Side-chain recognition at the surface of a Roseobacteraceae methyltransferase domain

An exposed protein surface that mixes tryptophans and leucines with histidines, serines and arginines poses a double problem. A partner must shield nonpolar groups from water while replacing the hydrogen bonds that polar groups lose on burial. Here the target is a methyltransferase domain-containing protein from Roseobacteraceae, and the partner is a 63-residue, three-helix minibinder. The structures and binding effects described are all computational predictions, with no measurement behind them.

Target sequence: MCHAALASLPVTEPERVLDAGCGSGAMSAALLQDLPAPPELHLLDLSPQMLAEAAARLPLETIRHQGMLGGGPLPCPPFSRILCAHVIEHCPDPLPPLQWLHEHLAPCGQLILVVSKPHWCTALLRWRWGNAAYHPEQVLGLLQQSGFINVEIRPNRKGPPSRTSCGYLARRA

Starting binder: QSIEERLEELLRLLAKRAERRYGDPDPESFIEKAVEFFFRNVPEERREEALEDLREFIEFRFG

Modelled complex:
């Protein structure tokens, strides 16, 4: 997912990247393996514990923001790329957080989004913790409603990850 | 090791890792209900695949 999306970026300046709802930093760690140069990496999470864990995991300096998607503009310039994995499942209405992501992208910037699909495993999370799950067509519609263009559904390769989640690429005009 | 034993082991791992992210579950009640759900809803011929799905789900989502 993240690997293919990065191949065409210019290398003359470091890009500015946001990991929105970063958790333990897994999405950022995967991204860093594929970049030609280290980015200016911003982490956003509601949990200060998760921010500390992500920062400790990652092999570069990070700029950390404690907050939620939709919680007001970040005090920094827009991002060329935003990573967002397993965040909108926690939102009662996923549209405001998606619009927030759109607003924080620079023109032509890219969103890389990962969202849970309906599955018995994700049903356990919904049953116990209330997490939503979305079919890819629902996410496509939400991204289009939020103003994104060039929306692509990028399923994981075969196997269990492709059955429980799906990736999406989208751009800001 | 039986399917039920393997399922319980995986569910205990899930509950332990999910506590860090989502808060403290009642692990015995969760496991009992999740095992019951599994055997009620997953046909016998798909149970090995479903256990592999659960294992990979725990590793990818909470690893």
């Amino acid at each position: 997912m993240c690997h293919a999306a990065l191949a065409s970026l210019p290398v003359t300046e470091p890009e500015r990247v946001l990991d929105a709802g970063c958790g333990s930093g897994a999405m950022s760690a995967a991204l860093l393996q594929d970049l030609p140069a280290p980015p200016e990496l911003h982490l956003l999470d509601l949990s200060p514990q998760m921010l500390a864990e992500a920062a400790a995991r990652l092999p570069l300096e990070t700029i950390r923001h404690q907050g939620m998607l939709g919680g007001g503009p970040l005090p920094c310039p827009p991002f060329s790329r935003i990573l967002c994995a397993h965040v909108i499942e926690h939102c009662p209405d996923p549209l405001p957080p998606l619009q927030w992501l759109h607003e924080h992208l620079a023109p032509c910037g890219q969103l890389i989004l990962v969202v849970s699909k309906p599955h018995w495993c994700t049903a356990l999370l919904r049953w116990r913790w209330g997490n939503a799950a979305y079919h890819p067509e629902q996410v496509l519609g939400l991204l289009q409603q939020s103003g994104f263009i060039n929306v692509e559904i990028r399923p994981n390769r075969k196997g269990p990850p492709s059955r429980t989640s799906c990736g999406y690429l989208a751009r800001r005009a | 090791q039986s399917i039920e034993e393997r399922l319980e082991e995986l569910l205990r791992l899930l509950a332990k890792r999910a506590e860090r992210r989502y808060g403290d579950p009642d692990p015995e009640s969760f496991i009992e209900k999740a095992v019951e759900f599994f055997f009620r809803n997953v046909p016998e011929e798909r149970r090995e695949e479903a256990l592999e799905d659960l294992r990979e789900f725990i590793e990818f989502r909470f690893g």

Each step mutates the working design, meaning the best binder so far, and is judged against it.

Step 1. Changing alanine 18 to glycine and proline 25 to glutamate is predicted to leave binding about the same. Without its methyl group, position 18 in the first helix nearly loses target Trp129, while Glu25 in the following loop makes a backbone hydrogen bond to target Arg128. The binder also gains packing on target Leu124 and Leu125 but loses it on Trp127. Gains and losses may cancel, and neither mutation is kept.

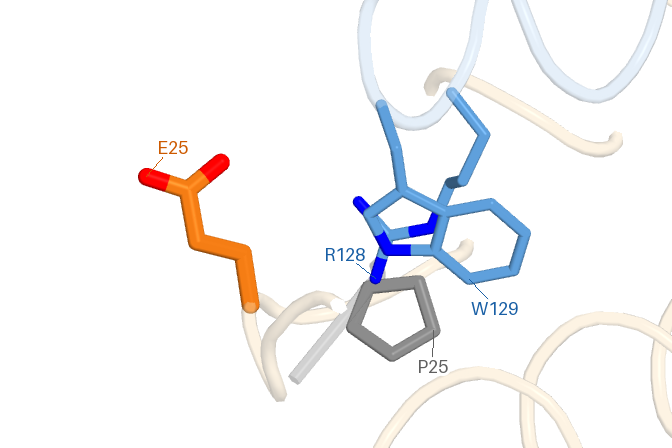
Proline 25 to glutamate near target Arg128 and Trp129, with the old side chain gray, the new one orange and target residues blue. Throughout, dashed lines are the polar contacts of just the one model drawn; some don't hold up in repeat predictions, and the text doesn't count them.

Step 2. Aspartate 26 to glycine, with phenylalanine 30 to methionine, is computed to be strongly unfavorable. Loop position 26 only grazes target Arg128 in either form, and Met30 in the second helix lies against target Trp127 and Arg128 just as the ring did. The contacts do not explain the loss, and the pair is dropped.

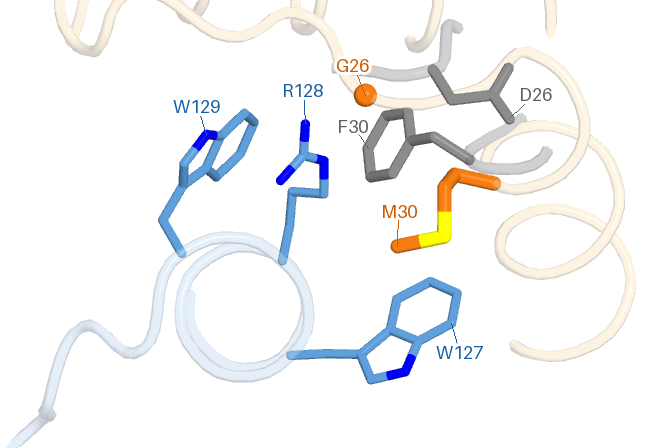
Phenylalanine 30 to methionine and aspartate 26 to glycine, with target Trp127, Arg128 and Trp129.

Step 3. With phenylalanine 57 to valine and arginine 61 to glutamine, both in the third helix, the binder is predicted to bind better. Val57 keeps target Cys121 and Thr164 but gives up Thr122 and Leu125. Gln61, like the arginine, rests on target His86 and hydrogen-bonds to Ser116. Elsewhere, binder Leu14 reaches target Leu125, and binder Phe30 adds target Leu124 and Trp129. The smaller side chains may let the helices settle more closely. Both enter the working design.

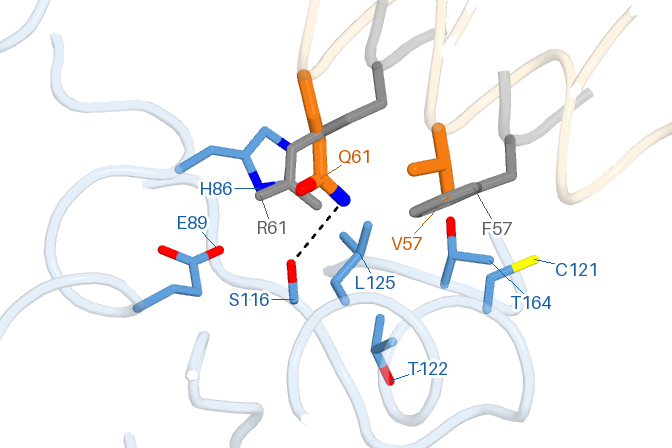
Arginine 61 to glutamine and phenylalanine 57 to valine, with target His86, Ser116, Cys121 and Thr164.

Step 4. Aspartate 24 to tryptophan and leucine 54 to isoleucine are together expected to hurt badly. Loop position 24 trades a salt bridge with target Arg128 for packing on His90 and Trp129, and binder Tyr22 loses its hold on that tryptophan. Ile54 in the third helix retains target Trp120 and Cys121. The lost charge pairing may be the cost, though isoleucine also suits a helix less well. Both are discarded.

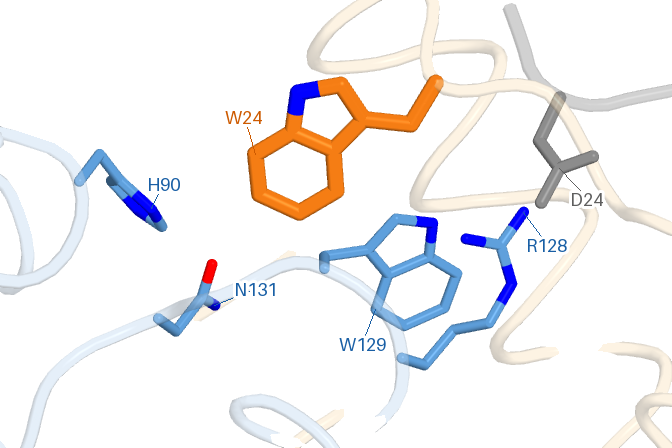
Aspartate 24 to tryptophan, with target His90, Arg128 and Trp129.

Step 5. At the C-terminus, phenylalanine 62 to tryptophan and glycine 63 to arginine give a design predicted to bind much worse. Trp62 adds target Trp129 to the existing Leu125 contact. Position 63 exchanges a backbone hydrogen bond to target Ser24 for bonds to the backbone of Gly21 and Ala85, and binder Arg20 loses its salt bridge to target Glu53. The added bulk may displace the binder, and the working design stands.

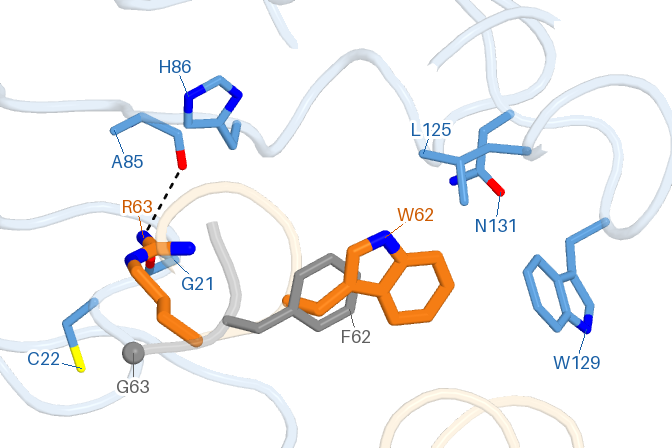
Glycine 63 to arginine and phenylalanine 62 to tryptophan, with target Gly21, Ala85, Leu125 and Trp129.

Step 6. Phenylalanine 60 to glutamate, paired with glycine 63 to glutamine, is computed to be favorable. Late in the third helix, a ring that hardly met target His86 gives way to a carboxylate that hydrogen-bonds to His86 and Ser165. Gln63 bonds to target Ser24, including its backbone, and binder Phe62 gains target Trp129. Polar partners appear to suit this polar patch, although the credit cannot be divided. Both mutations are carried forward.

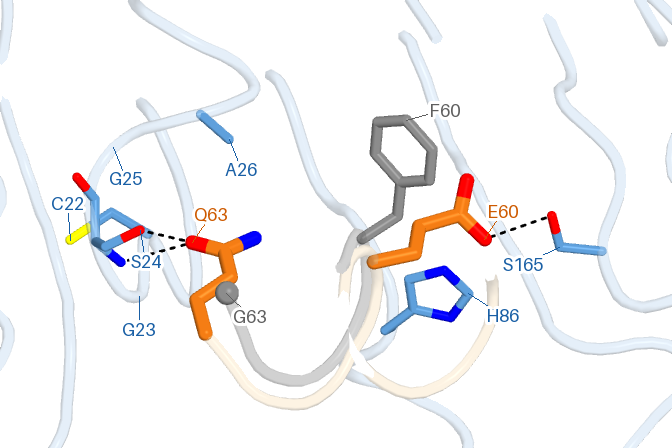
Glycine 63 to glutamine and phenylalanine 60 to glutamate, with target Ser24, His86 and Ser165.

Step 7. A design with phenylalanine 30 to leucine and valine 57 to glutamine is predicted to bind far worse. Phe30 spans target Leu124, Trp127, Arg128 and Trp129, whereas Leu30 only brushes Trp127. Gln57 keeps target Cys121 but swaps Thr164 for Leu125, bringing an amide against nonpolar groups. Either change could be costly, and neither is retained.

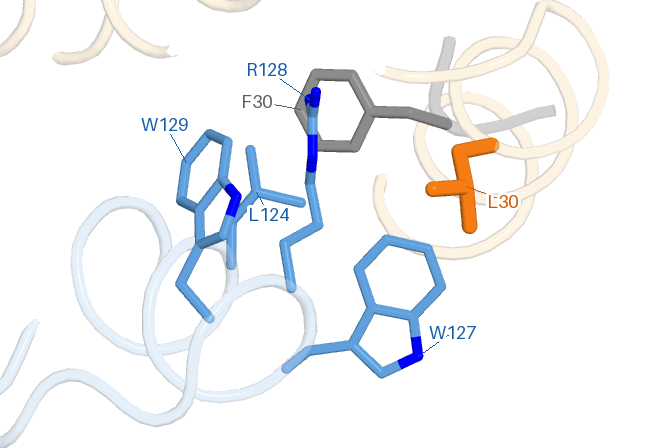
Phenylalanine 30 to leucine, with target Leu124, Trp127, Arg128 and Trp129.

Step 8. Alanine 34 to glycine, alone in the second helix, is expected to help. The methyl group sat against target Leu124, which glycine scarcely touches. Binder Lys33 and Phe37 now pack on that leucine, and Phe37 also gains target Ala123 while leaving Trp120; binder Phe30 releases target Trp127. Glycine usually weakens a helix, but here it seems to make room for its neighbors to close around Leu124. It joins the working design.

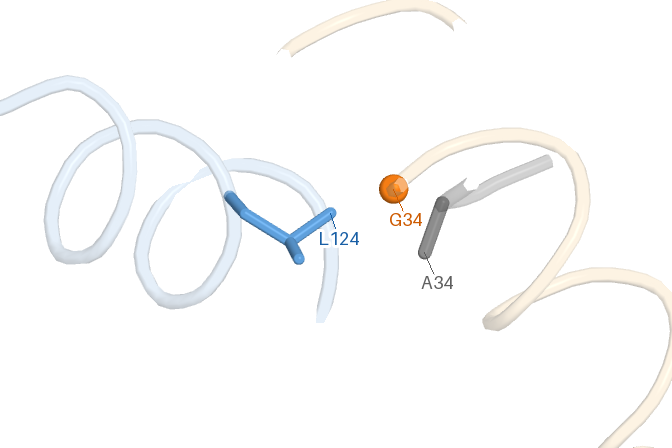
Alanine 34 to glycine beside target Leu124.

Step 9. Combining phenylalanine 38 to tryptophan with aspartate 53 to asparagine is computed to be highly unfavorable. Position 38 in the second helix loses its packing on target Trp120, as does binder Leu54. Asn53 in the third helix still hydrogen-bonds to target His119, but the neutral amide gives up the salt bridge to Arg163 and the contact with Thr164. Poorer fit and lost charge are both plausible causes, and the pair is rejected.

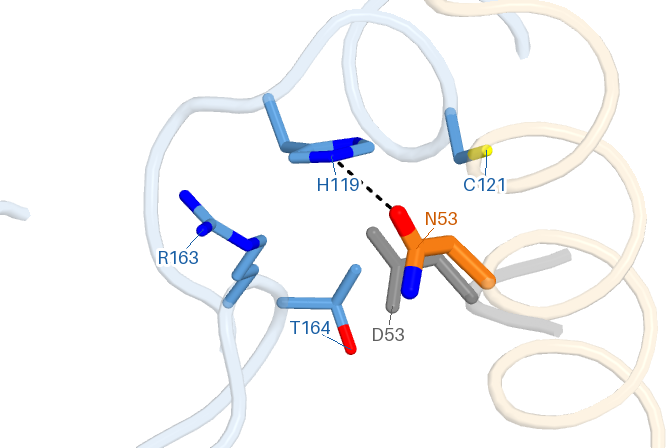
Aspartate 53 to asparagine, with target His119, Arg163 and Thr164.

Step 10. Lysine 33 to glutamine and glutamate 60 back to phenylalanine are expected to hurt severely. Gln33 keeps target Trp127 but loses Leu124, perhaps for want of lysine's long hydrocarbon stem. The restored ring cannot hydrogen-bond to target His86 or Ser165. This agrees with a role for Glu60 without isolating it, and the working design is unchanged.

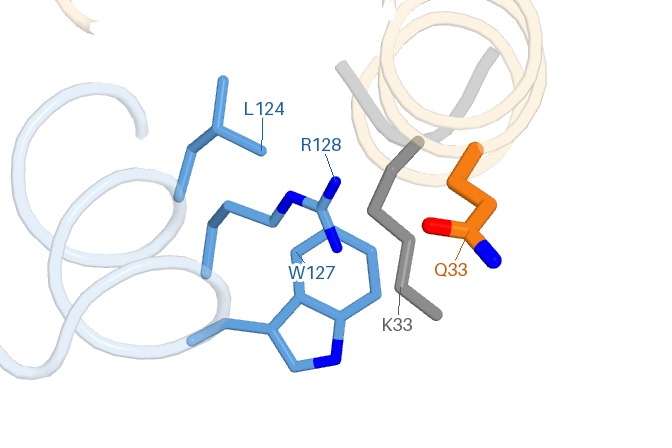
Lysine 33 to glutamine, with target Leu124, Trp127 and Arg128.

Step 11. After phenylalanine 30 to aspartate and lysine 33 to glutamate, predicted binding is much worse. Asp30 forms a salt bridge with target Arg128 but abandons Leu124 and Trp129, and Glu33 also loses Leu124. An exposed ion pair apparently cannot repay the lost nonpolar packing, so both are set aside.

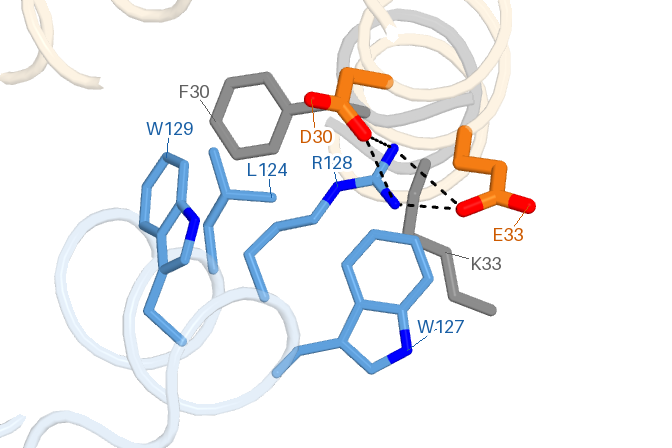
Phenylalanine 30 to aspartate and lysine 33 to glutamate, with target Leu124, Trp127, Arg128 and Trp129.

Step 12. Glutamine 61 to tyrosine is computed to be unfavorable. The ring touches more of the target, including Glu89, His90 and Leu125, and hydrogen-bonds to Asn131. However, the bond to target Ser116 disappears, and binder Phe62 slips off target Trp129. Broader contact seems a poor exchange for these interactions, and Gln61 stays.

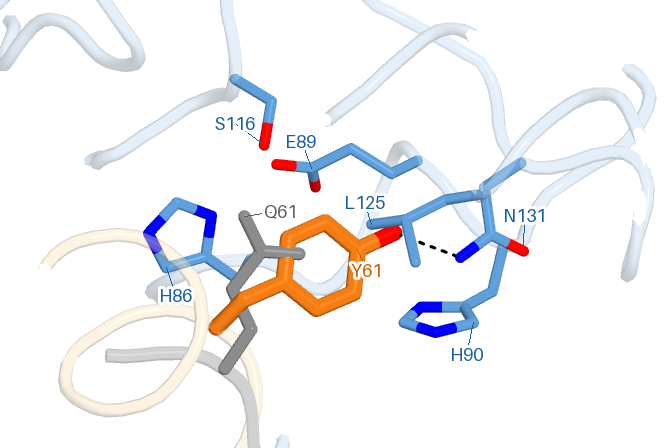
Glutamine 61 to tyrosine, with target His86, Glu89, His90, Ser116, Leu125 and Asn131.

Step 13. Glutamate 49 to leucine, with glutamine 61 to asparagine, is expected to hurt greatly. Leu49 in the third helix still lies against target Arg163 but cannot pair with its charge. Asn61, a methylene shorter than glutamine, bonds to target His86 in place of Ser116. Either loss may matter, and neither mutation is adopted.

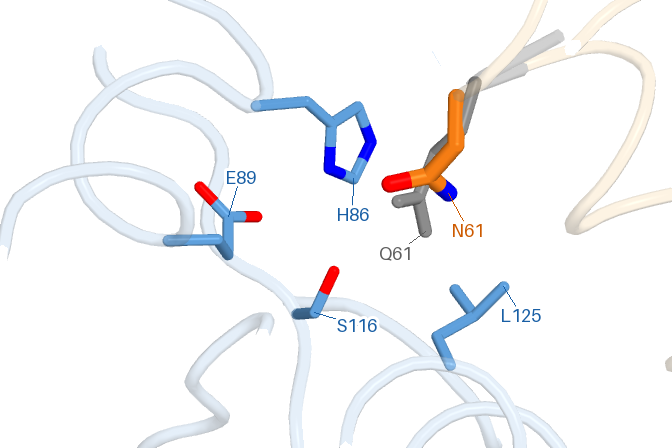
Glutamine 61 to asparagine, with target His86 and Ser116.

Step 14. The binder carrying leucine 54 to phenylalanine and glutamine 63 to methionine is predicted to bind worse. Phe54 meets the same target residues, Trp120 and Cys121, while Met63 loses the hydrogen bond to Ser24. Binder Lys33 and Phe62 also lose target Leu124 and Trp129, respectively, suggesting a small shift in seating. The pair is not kept.

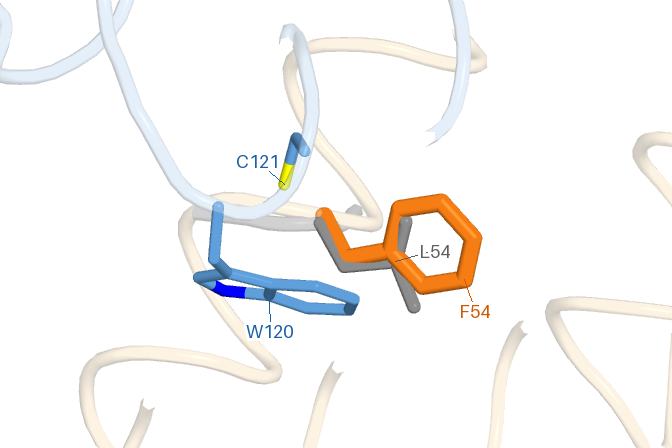
Leucine 54 to phenylalanine, with target Trp120 and Cys121.

Step 15. In the first helix, leucine 7 to valine and leucine 14 to tyrosine are computed to be very unfavorable. Position 7 had little target contact to lose. Tyr14 keeps target Leu125 but loses Trp129, and binder Phe62 comes away from both. The larger ring may crowd this cluster, though valine could also disturb the fold. Both leucines remain.

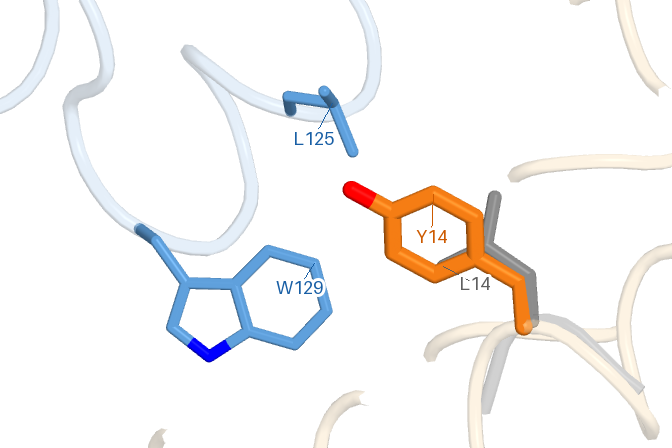
Leucine 14 to tyrosine, with target Leu125 and Trp129.

Step 16. Phenylalanine 62 to methionine is expected to hurt. The ring lay on target Leu125 and Trp129, whereas the flexible methionine finds no lasting contact. Binder Glu60 also loses its bond to target His86. The phenyl ring appears to anchor the C-terminus, and it is retained.

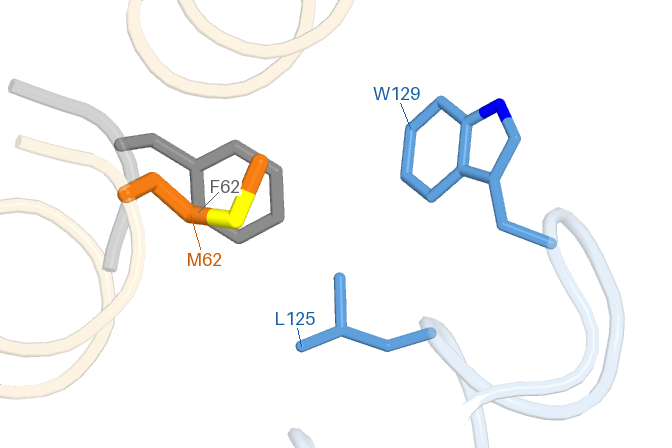
Phenylalanine 62 to methionine, with target Leu125 and Trp129.

The best design is the one reached in step 8, carrying Gly34, Val57, Glu60, Gln61 and Gln63. Its interface is modelled with confidence, and it is predicted to bind far better than the starting binder.

Final binder: QSIEERLEELLRLLAKRAERRYGDPDPESFIEKGVEFFFRNVPEERREEALEDLREVIEEQFQ

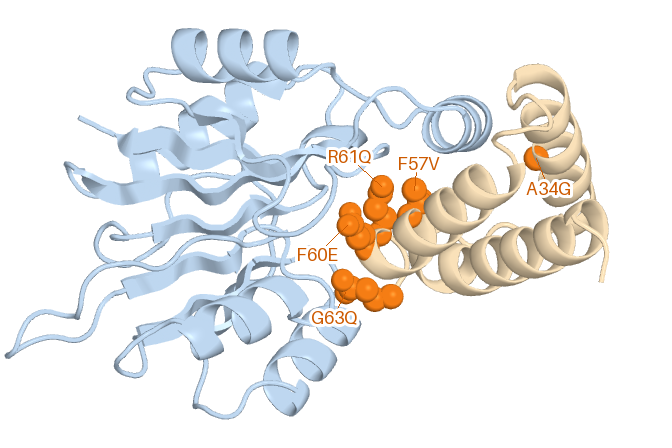
The final complex, with the target pale blue, the binder pale orange and side chains that differ from the start as orange spheres.

The predictions favor a closely fitted nonpolar cover for the target helix running from Trp120 to Trp129. Binder Leu14 and Phe62 share target Leu125 and Trp129. Binder Phe30, Lys33 and Phe37 surround target Leu124, with Gly34 leaving room. Binder Phe38 and Leu54 meet target Trp120, and a compact Val57 rests on target Cys121.

Around this core, the favored side chains are polar. Acids at binder positions 49 and 53 face target Arg163, and another at 24 faces Arg128. Binder Glu60 bonds to target His86 and Ser165, while glutamines at binder positions 61 and 63 reach target Ser116 and Ser24.

The predictions argue against neutralizing those acids, replacing the phenyl rings at 30 and 62, or adding aromatic bulk at 14, 38, 54 or 61 merely to enlarge the contact. Only the effects at 34, 61 and 62 are isolated by single mutations, so the other preferences are less certain.